# Side-chain replacements in a minibinder against a ribbon-helix-helix protein

The target was a ribbon-helix-helix domain-containing protein from Rhodospirillales.

Target sequence: MTSLVSRNIYVNGRRTSMRLELEVWAALEEIGAREGMTTSTLCTFINKHPRRGSFTSVIRTFALLYYRELVTILEQNQRRDHAVAENLINRALTAIK

Starting minibinder sequence: MDKKEEIIKVLKAIIKILESGDLKGAKKYLKQLLKEADDEKVRIILKALAIIIDIFSSAPKDKKDKKEDKKEDEELKKLAKKALKAFIKPVAKK

Folding the sequences together gives this model.
Amino acid sequence: MTSLVSRNIYVNGRRTSMRLELEVWAALEEIGAREGMTTSTLCTFINKHPRRGSFTSVIRTFALLYYRELVTILEQNQRRDHAVAENLINRALTAIK
Amino acid sequence: MDKKEEIIKVLKAIIKILESGDLKGAKKYLKQLLKEADDEKVRIILKALAIIIDIFSSAPKDKKDKKEDKKEDEELKKLAKKALKAFIKPVAKK
Repeated sequence: MTSLVSRNIYVNGRRTSMRLELEVWAALEEIGAREGMTTSTLCTFINKHPRRGSFTSVIRTFALLYYRELVTILEQNQRRDHAVAENLINRALTAIK
Repeated sequence: MDKKEEIIKVLKAIIKILESGDLKGAKKYLKQLLKEADDEKVRIILKALAIIIDIFSSAPKDKKDKKEDKKEDEELKKLAKKALKAFIKPVAKK
């Protein structure tokens, strides 16, 4: 059984305590590094997206969808013909309904 | 050399371990594969699986009155299965 990890981050200028799975935290860090954002900036960006549910649920969904879109782009790059679609964050957010 | 077959074989092995209910063993095997994997696509798939395993194994013990969280959890699991099937989809199976 995996325990949730609690961390304090700033979201939209407000200090927020969040409890997420370790691998979700790791995904946010990697996504941030790929996009040139801190985890706080990334979460602030996600928070502006309309949602139906808890913020942490949206974050978990976002991390999975981001990686799904990234795999699609990596597969296209292996064809050697395409400029990479650069708006991965927006594509993942759009898939959240 | 067929990288697609290799990826599918690895994913099937991890899914089989997950179906056995051994989430800890599946994560341990997945982490070992991450140390050896050089292909970025494979690495990203393994990281997505790690997220899924953690979500399935971390159900909060004190969220009995959060019906919306359970519904969202089920939707997340369905999404994860769809994503995995897209990468493991058997080519028009004989």

All structures here were predicted, and every binding outcome was computed from them rather than measured.

## Threonine in place of Lys47

Taken alone, threonine in place of Lys47 was predicted to make the binder hold far less tightly than the starting design, the current lead. In binder helix 3, the lysine had rested against target Tyr67 and formed a salt bridge with target Glu30. Short, neutral threonine probably could not do both jobs, although the mutant gave no reliable bound structure in which to check this.

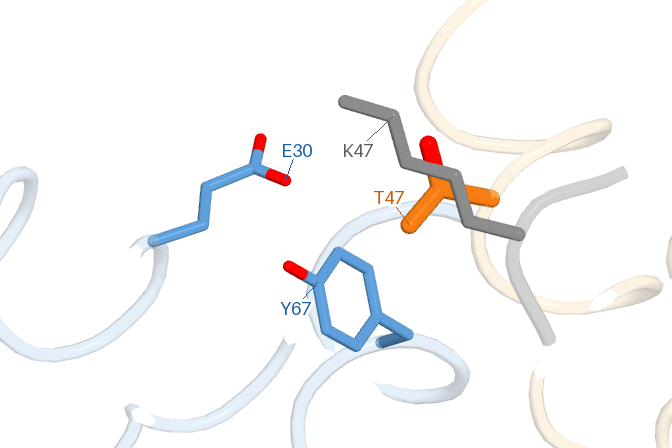
Threonine (orange) in place of binder Lys47 (gray), with target Glu30 and Tyr67 in blue. Throughout, dashed lines are the polar contacts of just the one model drawn; the discussion ignores those that don't recur across predictions.

## Tyrosine in place of Lys31, valine in place of Ile44

With tyrosine in place of Lys31 and valine in place of Ile44, predicted binding paralleled that of the current lead. In binder helix 2, the tyrosine exchanged a salt bridge to target Glu23 for a hydrogen bond and packing, while the valine kept isoleucine's contacts with target Tyr67, Leu70 and Val71. Keeping the same partners may explain the tie. Neither replacement was carried forward.

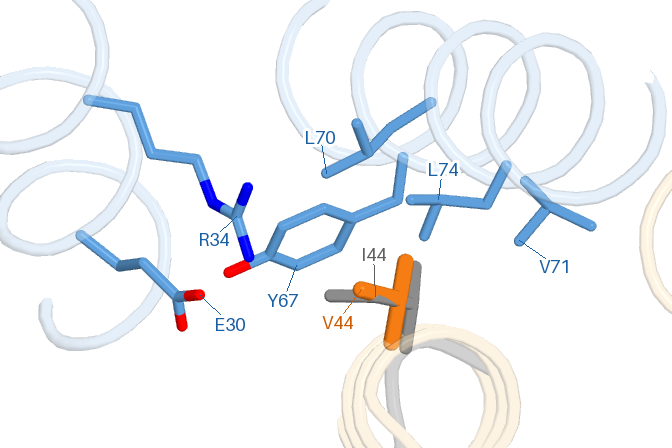
Valine in place of binder Ile44, with target residues including Tyr67, Leu70 and Val71.

## Glutamine in place of Ile52

The mutant with glutamine in place of Ile52 showed reduced predicted binding and was dropped. This helix 3 position still touched target Leu64 and gained a hydrogen bond to target Arg68, but the binder shifted, losing contacts with target Arg60, Val71 and Leu74 while making others. A polar amide probably suited the nonpolar leucine less well than isoleucine had.

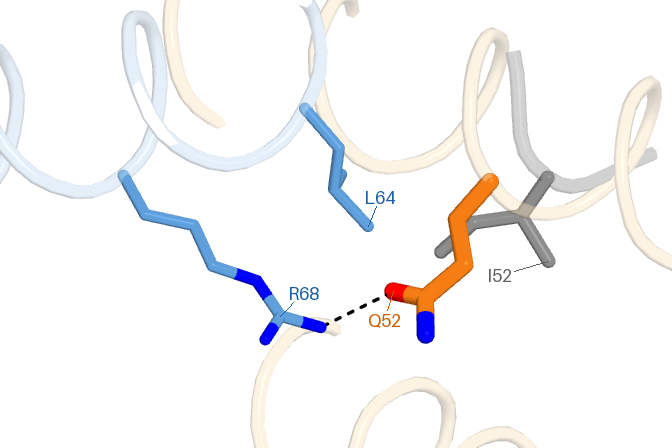
Glutamine in place of binder Ile52, with target Leu64 and Arg68.

## Glutamine in place of Glu40

With glutamine in place of Glu40, predicted affinity stayed near that of the current lead, which remained in place. The glutamate, early in binder helix 3, had formed a salt bridge with target Arg34 and leaned on target Leu74, whereas glutamine only grazed them. That charge pair apparently contributed little, as often happens when water competes for both partners.

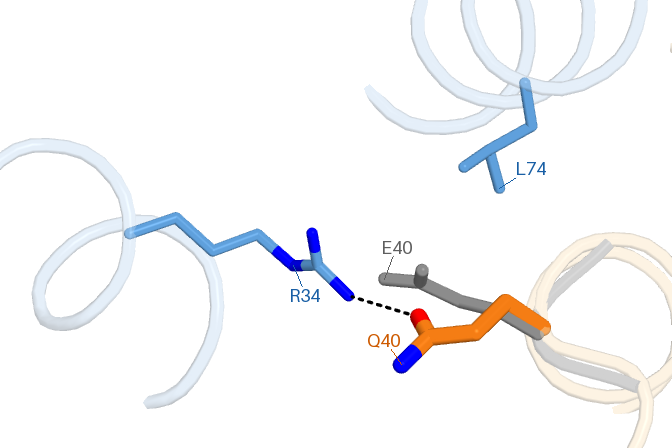
Glutamine in place of binder Glu40, with target Arg34 and Leu74.

## Asparagine in place of Ile55

According to the model, asparagine in place of Ile55 likely diminished binding greatly, and it was discarded. The isoleucine, late in binder helix 3, had lain against target Arg60, whose side chain offers a hydrocarbon stretch as well as a charge. Losing nonpolar packing was a plausible cause, but the mutant could not be placed on the target with confidence.

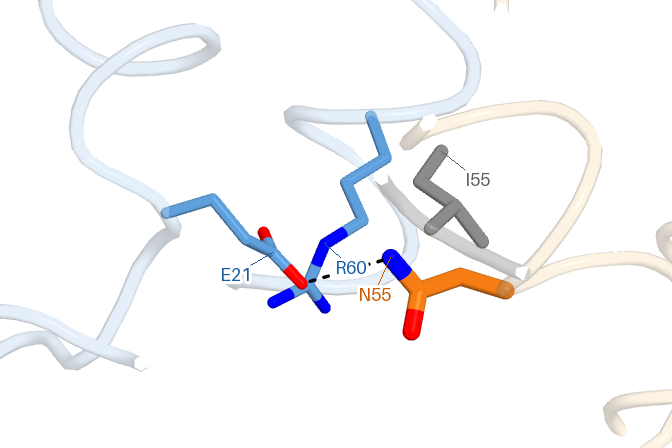
Asparagine in place of binder Ile55, with target Glu21 and Arg60.

## Valine in place of Ile45, glutamate in place of Ser58

Taken together, valine in place of Ile45 and glutamate in place of Ser58 were predicted to loosen binding, and neither was kept. The valine preserved helix 3 packing against target Val71. The glutamate, in the following loop, lost serine's hydrogen bond to target Glu21, and binder Lys47 stopped packing against target Glu30. Repulsion from target Glu21 may have contributed, but neither replacement was tested alone.

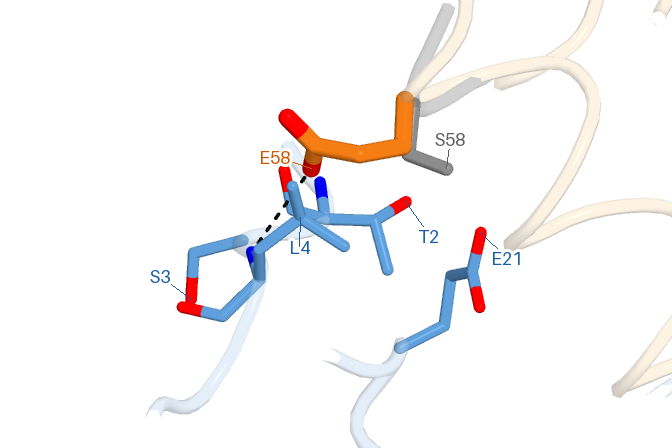
Glutamate in place of binder Ser58, with target Thr2, Ser3, Leu4 and Glu21.

## Aspartate in place of Lys4, serine in place of Asp69

With aspartate in place of Lys4 and serine in place of Asp69, modelled binding roughly matched that of the current lead. These positions, in binder helices 1 and 4, made no lasting contact with the target before or after, which probably explained the tie. The starting design stayed on.

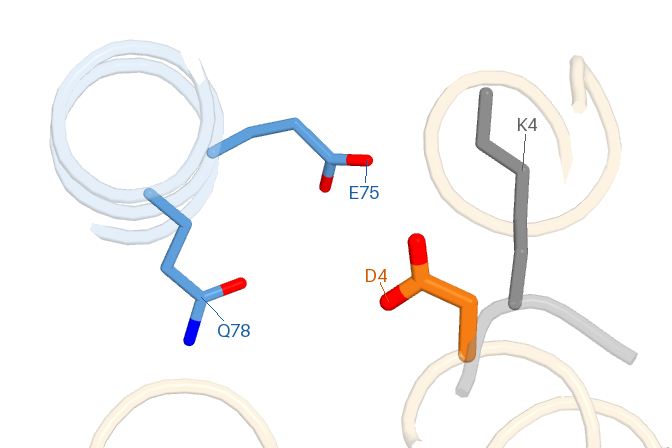
Aspartate in place of binder Lys4, with target Glu75 and Gln78.

## Valine in place of Ile51, isoleucine in place of Pro90

The mutant with valine in place of Ile51 and isoleucine in place of Pro90 showed improved predicted binding and became the current lead. In binder helix 3, the smaller valine kept contact with target Glu23 and Leu64 but gave up target Ala27 and Tyr67, while binder Ile55 now reached target Leu64. In helix 4, where proline had made no consistent contact, isoleucine met target Val71, Thr72 and Glu75.

Removing a proline can also steady a helix. The gain could have come from either replacement or both.

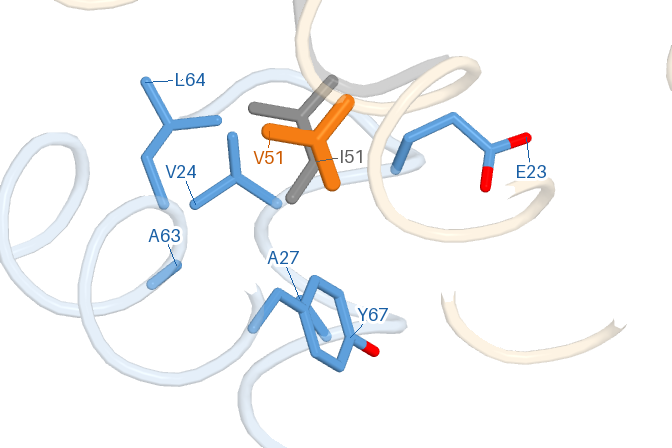
Valine in place of binder Ile51, with target residues including Glu23, Ala27, Leu64 and Tyr67.

## Glutamate in place of Asp54

With glutamate in place of Asp54, predicted affinity fell below that of the current lead, and aspartate was retained. From binder helix 3, it had hydrogen-bonded to target Thr2 and the backbone of target Glu23. Glutamate added a backbone bond to target Leu22 but lost the bond to Thr2, and binder Lys27 and Lys31 lost their salt bridges to target Glu23. Since the charge was unchanged, the extra length probably upset this polar network.

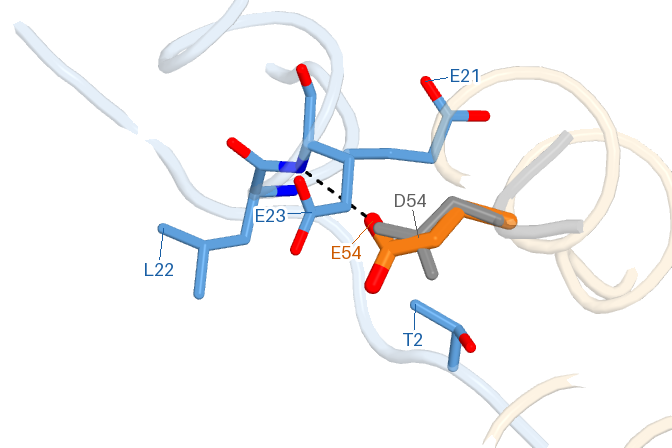
Glutamate in place of binder Asp54, with target Thr2, Glu21, Leu22 and Glu23.

## Tyrosine in place of Ile44

The model indicated that tyrosine in place of Ile44 likely enhanced binding, and this mutant became the current lead. Isoleucine had touched target Arg34, Tyr67, Leu70 and Val71. Tyrosine lay against target Glu30, Tyr67, Leu70 and Leu74 and hydrogen-bonded to that glutamate. It seemed to suit a nonpolar patch with an acidic edge, offering a ring for packing and a hydroxyl that both isoleucine and valine lacked.

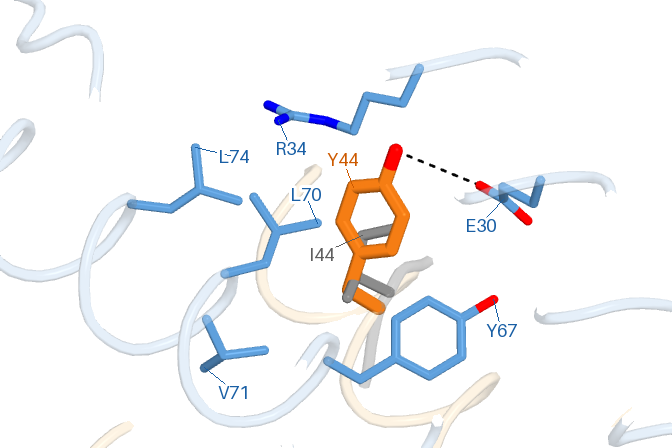
Tyrosine in place of binder Ile44, with target residues including Glu30, Tyr67, Leu70 and Leu74.

## Isoleucine in place of Val51, valine in place of Ile55

As a pair, isoleucine in place of Val51 and valine in place of Ile55 were expected to weaken binding and were not adopted. Binder position 51 gained target Ala27, Ala63 and Tyr67, while position 55 lost target Val24. The salt bridge from binder Lys27 to target Glu23 disappeared, as did the hydrogen bond from binder Tyr44 to target Glu30. The added packing apparently did not offset these losses, though neither replacement could be blamed alone.

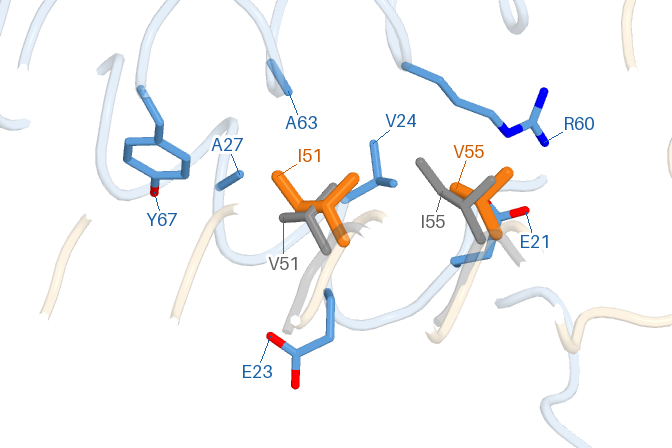
Isoleucine in place of binder Val51 and valine in place of binder Ile55, with target residues including Glu23, Val24, Ala27 and Arg60.

## Threonine in place of Lys47, alongside Tyr44

With threonine in place of Lys47, now in the binder carrying Tyr44, Val51 and Ile90, predicted binding fell far short of the current lead's. Threonine still touched target Tyr67 but lost target Glu30, which also lost its hydrogen bond from binder Tyr44. This supported the inference that lysine's reach and charge mattered, and lysine stayed.

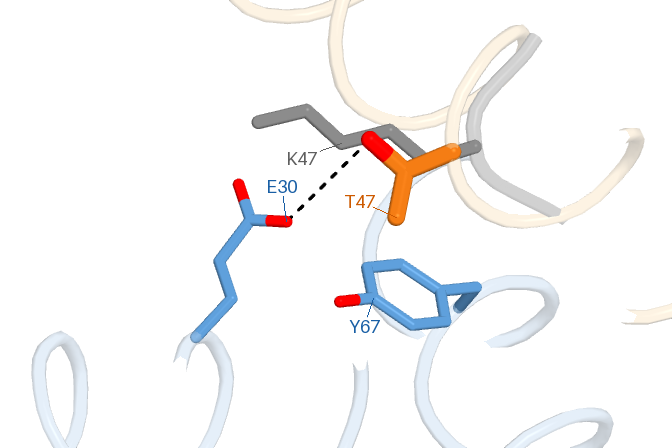
Threonine in place of binder Lys47, with target Glu30 and Tyr67.

## Arginine in place of Lys82

The mutant with arginine in place of Lys82 showed essentially unchanged predicted binding and was not carried forward. Neither side chain engaged the target consistently from this spot in binder helix 4, so exchanging one positive residue for another presumably altered little.

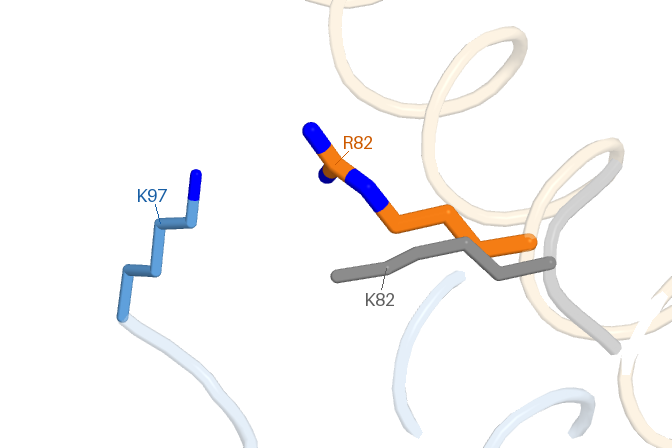
Arginine in place of binder Lys82, with target Lys97.

## Threonine in place of Lys47, valine in place of Asp54

With threonine in place of Lys47 and valine in place of Asp54, computed affinity dropped far below that of the current lead, and both were discarded. The binder shifted, and threonine made a hydrogen bond to target Glu30 where the salt bridge had been. Valine lost aspartate's bonds to target Thr2 and the backbone of target Glu23. Threonine alone had already caused a large predicted loss, so valine's share remained unclear.

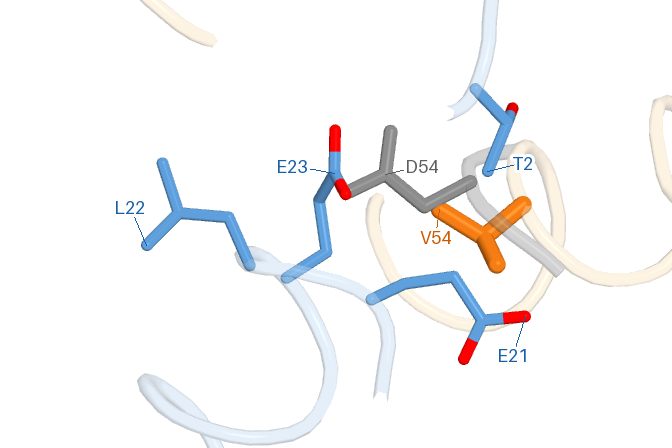
Valine in place of binder Asp54, with target Thr2, Glu21, Leu22 and Glu23.

## Glycine in place of Ala48

By the model's account, glycine in place of Ala48 likely diminished binding, so alanine remained. Its methyl group had sat against target Tyr67, which glycine scarcely reached, and binder Ile55 also lost target Val24. Both the missing methyl and glycine's tendency to loosen a helix, here binder helix 3, could have contributed.

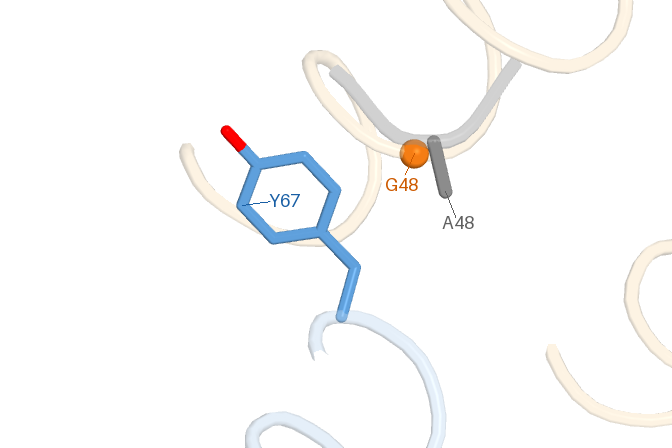
Glycine in place of binder Ala48, with target Tyr67.

## Valine in place of Leu79, alanine in place of Ile90

With valine in place of Leu79 and alanine in place of Ile90, the mutant was predicted to bind about as tightly as the current lead, which it did not displace. In binder helix 4, valine kept target Leu64 and Leu65 and added target Thr61, while alanine kept target Glu75 but lost target Val71. Either binder Ile90's bulk mattered little, or new contacts, such as binder Phe87 against target Tyr67, compensated.

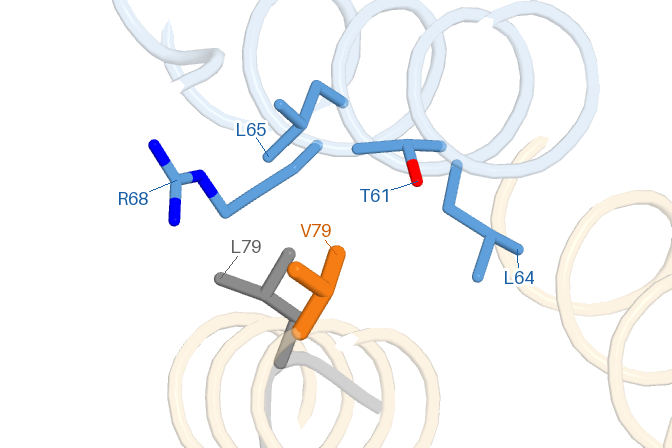
Valine in place of binder Leu79, with target Thr61, Leu64, Leu65 and Arg68.

## Phenylalanine in place of Leu79

The mutant with phenylalanine in place of Leu79 underperformed the current lead in predicted binding and was set aside. The ring kept target Leu64 and Leu65 and added target Thr61, just as valine had, so those contacts did not explain the decline. Its bulk may have disturbed neighbouring packing, since binder Leu76 lost target Thr61 and binder Ile55 lost target Val24.

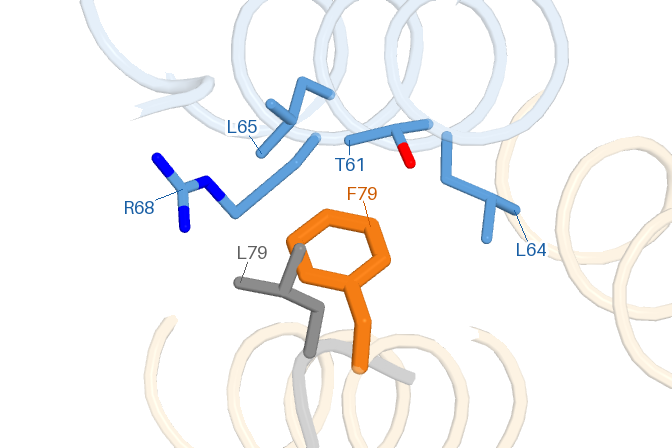
Phenylalanine in place of binder Leu79, with target Thr61, Leu64, Leu65 and Arg68.

## The resulting design

The best design overall carried tyrosine in place of Ile44, valine in place of Ile51 and isoleucine in place of Pro90. It was predicted to bind better than the starting design, and its interface was modelled with confidence.

Final sequence: MDKKEEIIKVLKAIIKILESGDLKGAKKYLKQLLKEADDEKVRYILKALAVIIDIFSSAPKDKKDKKEDKKEDEELKKLAKKALKAFIKIVAKK

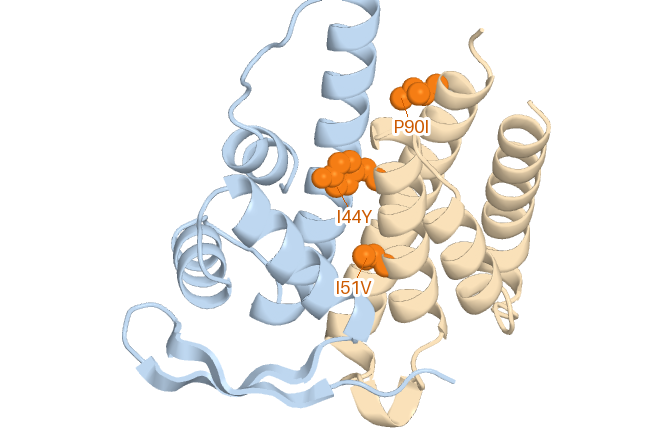
The whole final complex, with the target pale blue, the binder pale orange and the changed binder side chains Tyr44, Val51 and Ile90 as orange spheres.

## What this target wants from a binder

The predictions favored an interface carried by binder helix 3. Target Glu30 and Tyr67 were best served by a long, positive lysine at binder position 47 and a tyrosine at 44, with alanine's methyl at 48 supporting the packing. Further along the binder, they favored nonpolar isoleucines at 52 and 55, facing target Leu64 and Arg60, and a short aspartate at 54, bonding to target Thr2 and the backbone of target Glu23. Binder Val51 and Ile90 were favored as a pair, and helix 4 did well with a modest aliphatic side chain at 79.

On the binder, the predictions argued most strongly against threonine at 47 and asparagine at 55, and also against glutamine at 52, glutamate at 54, glycine at 48 and phenylalanine at 79. They were largely indifferent to the salt bridge at position 40 and to the replacements tried outside the interface.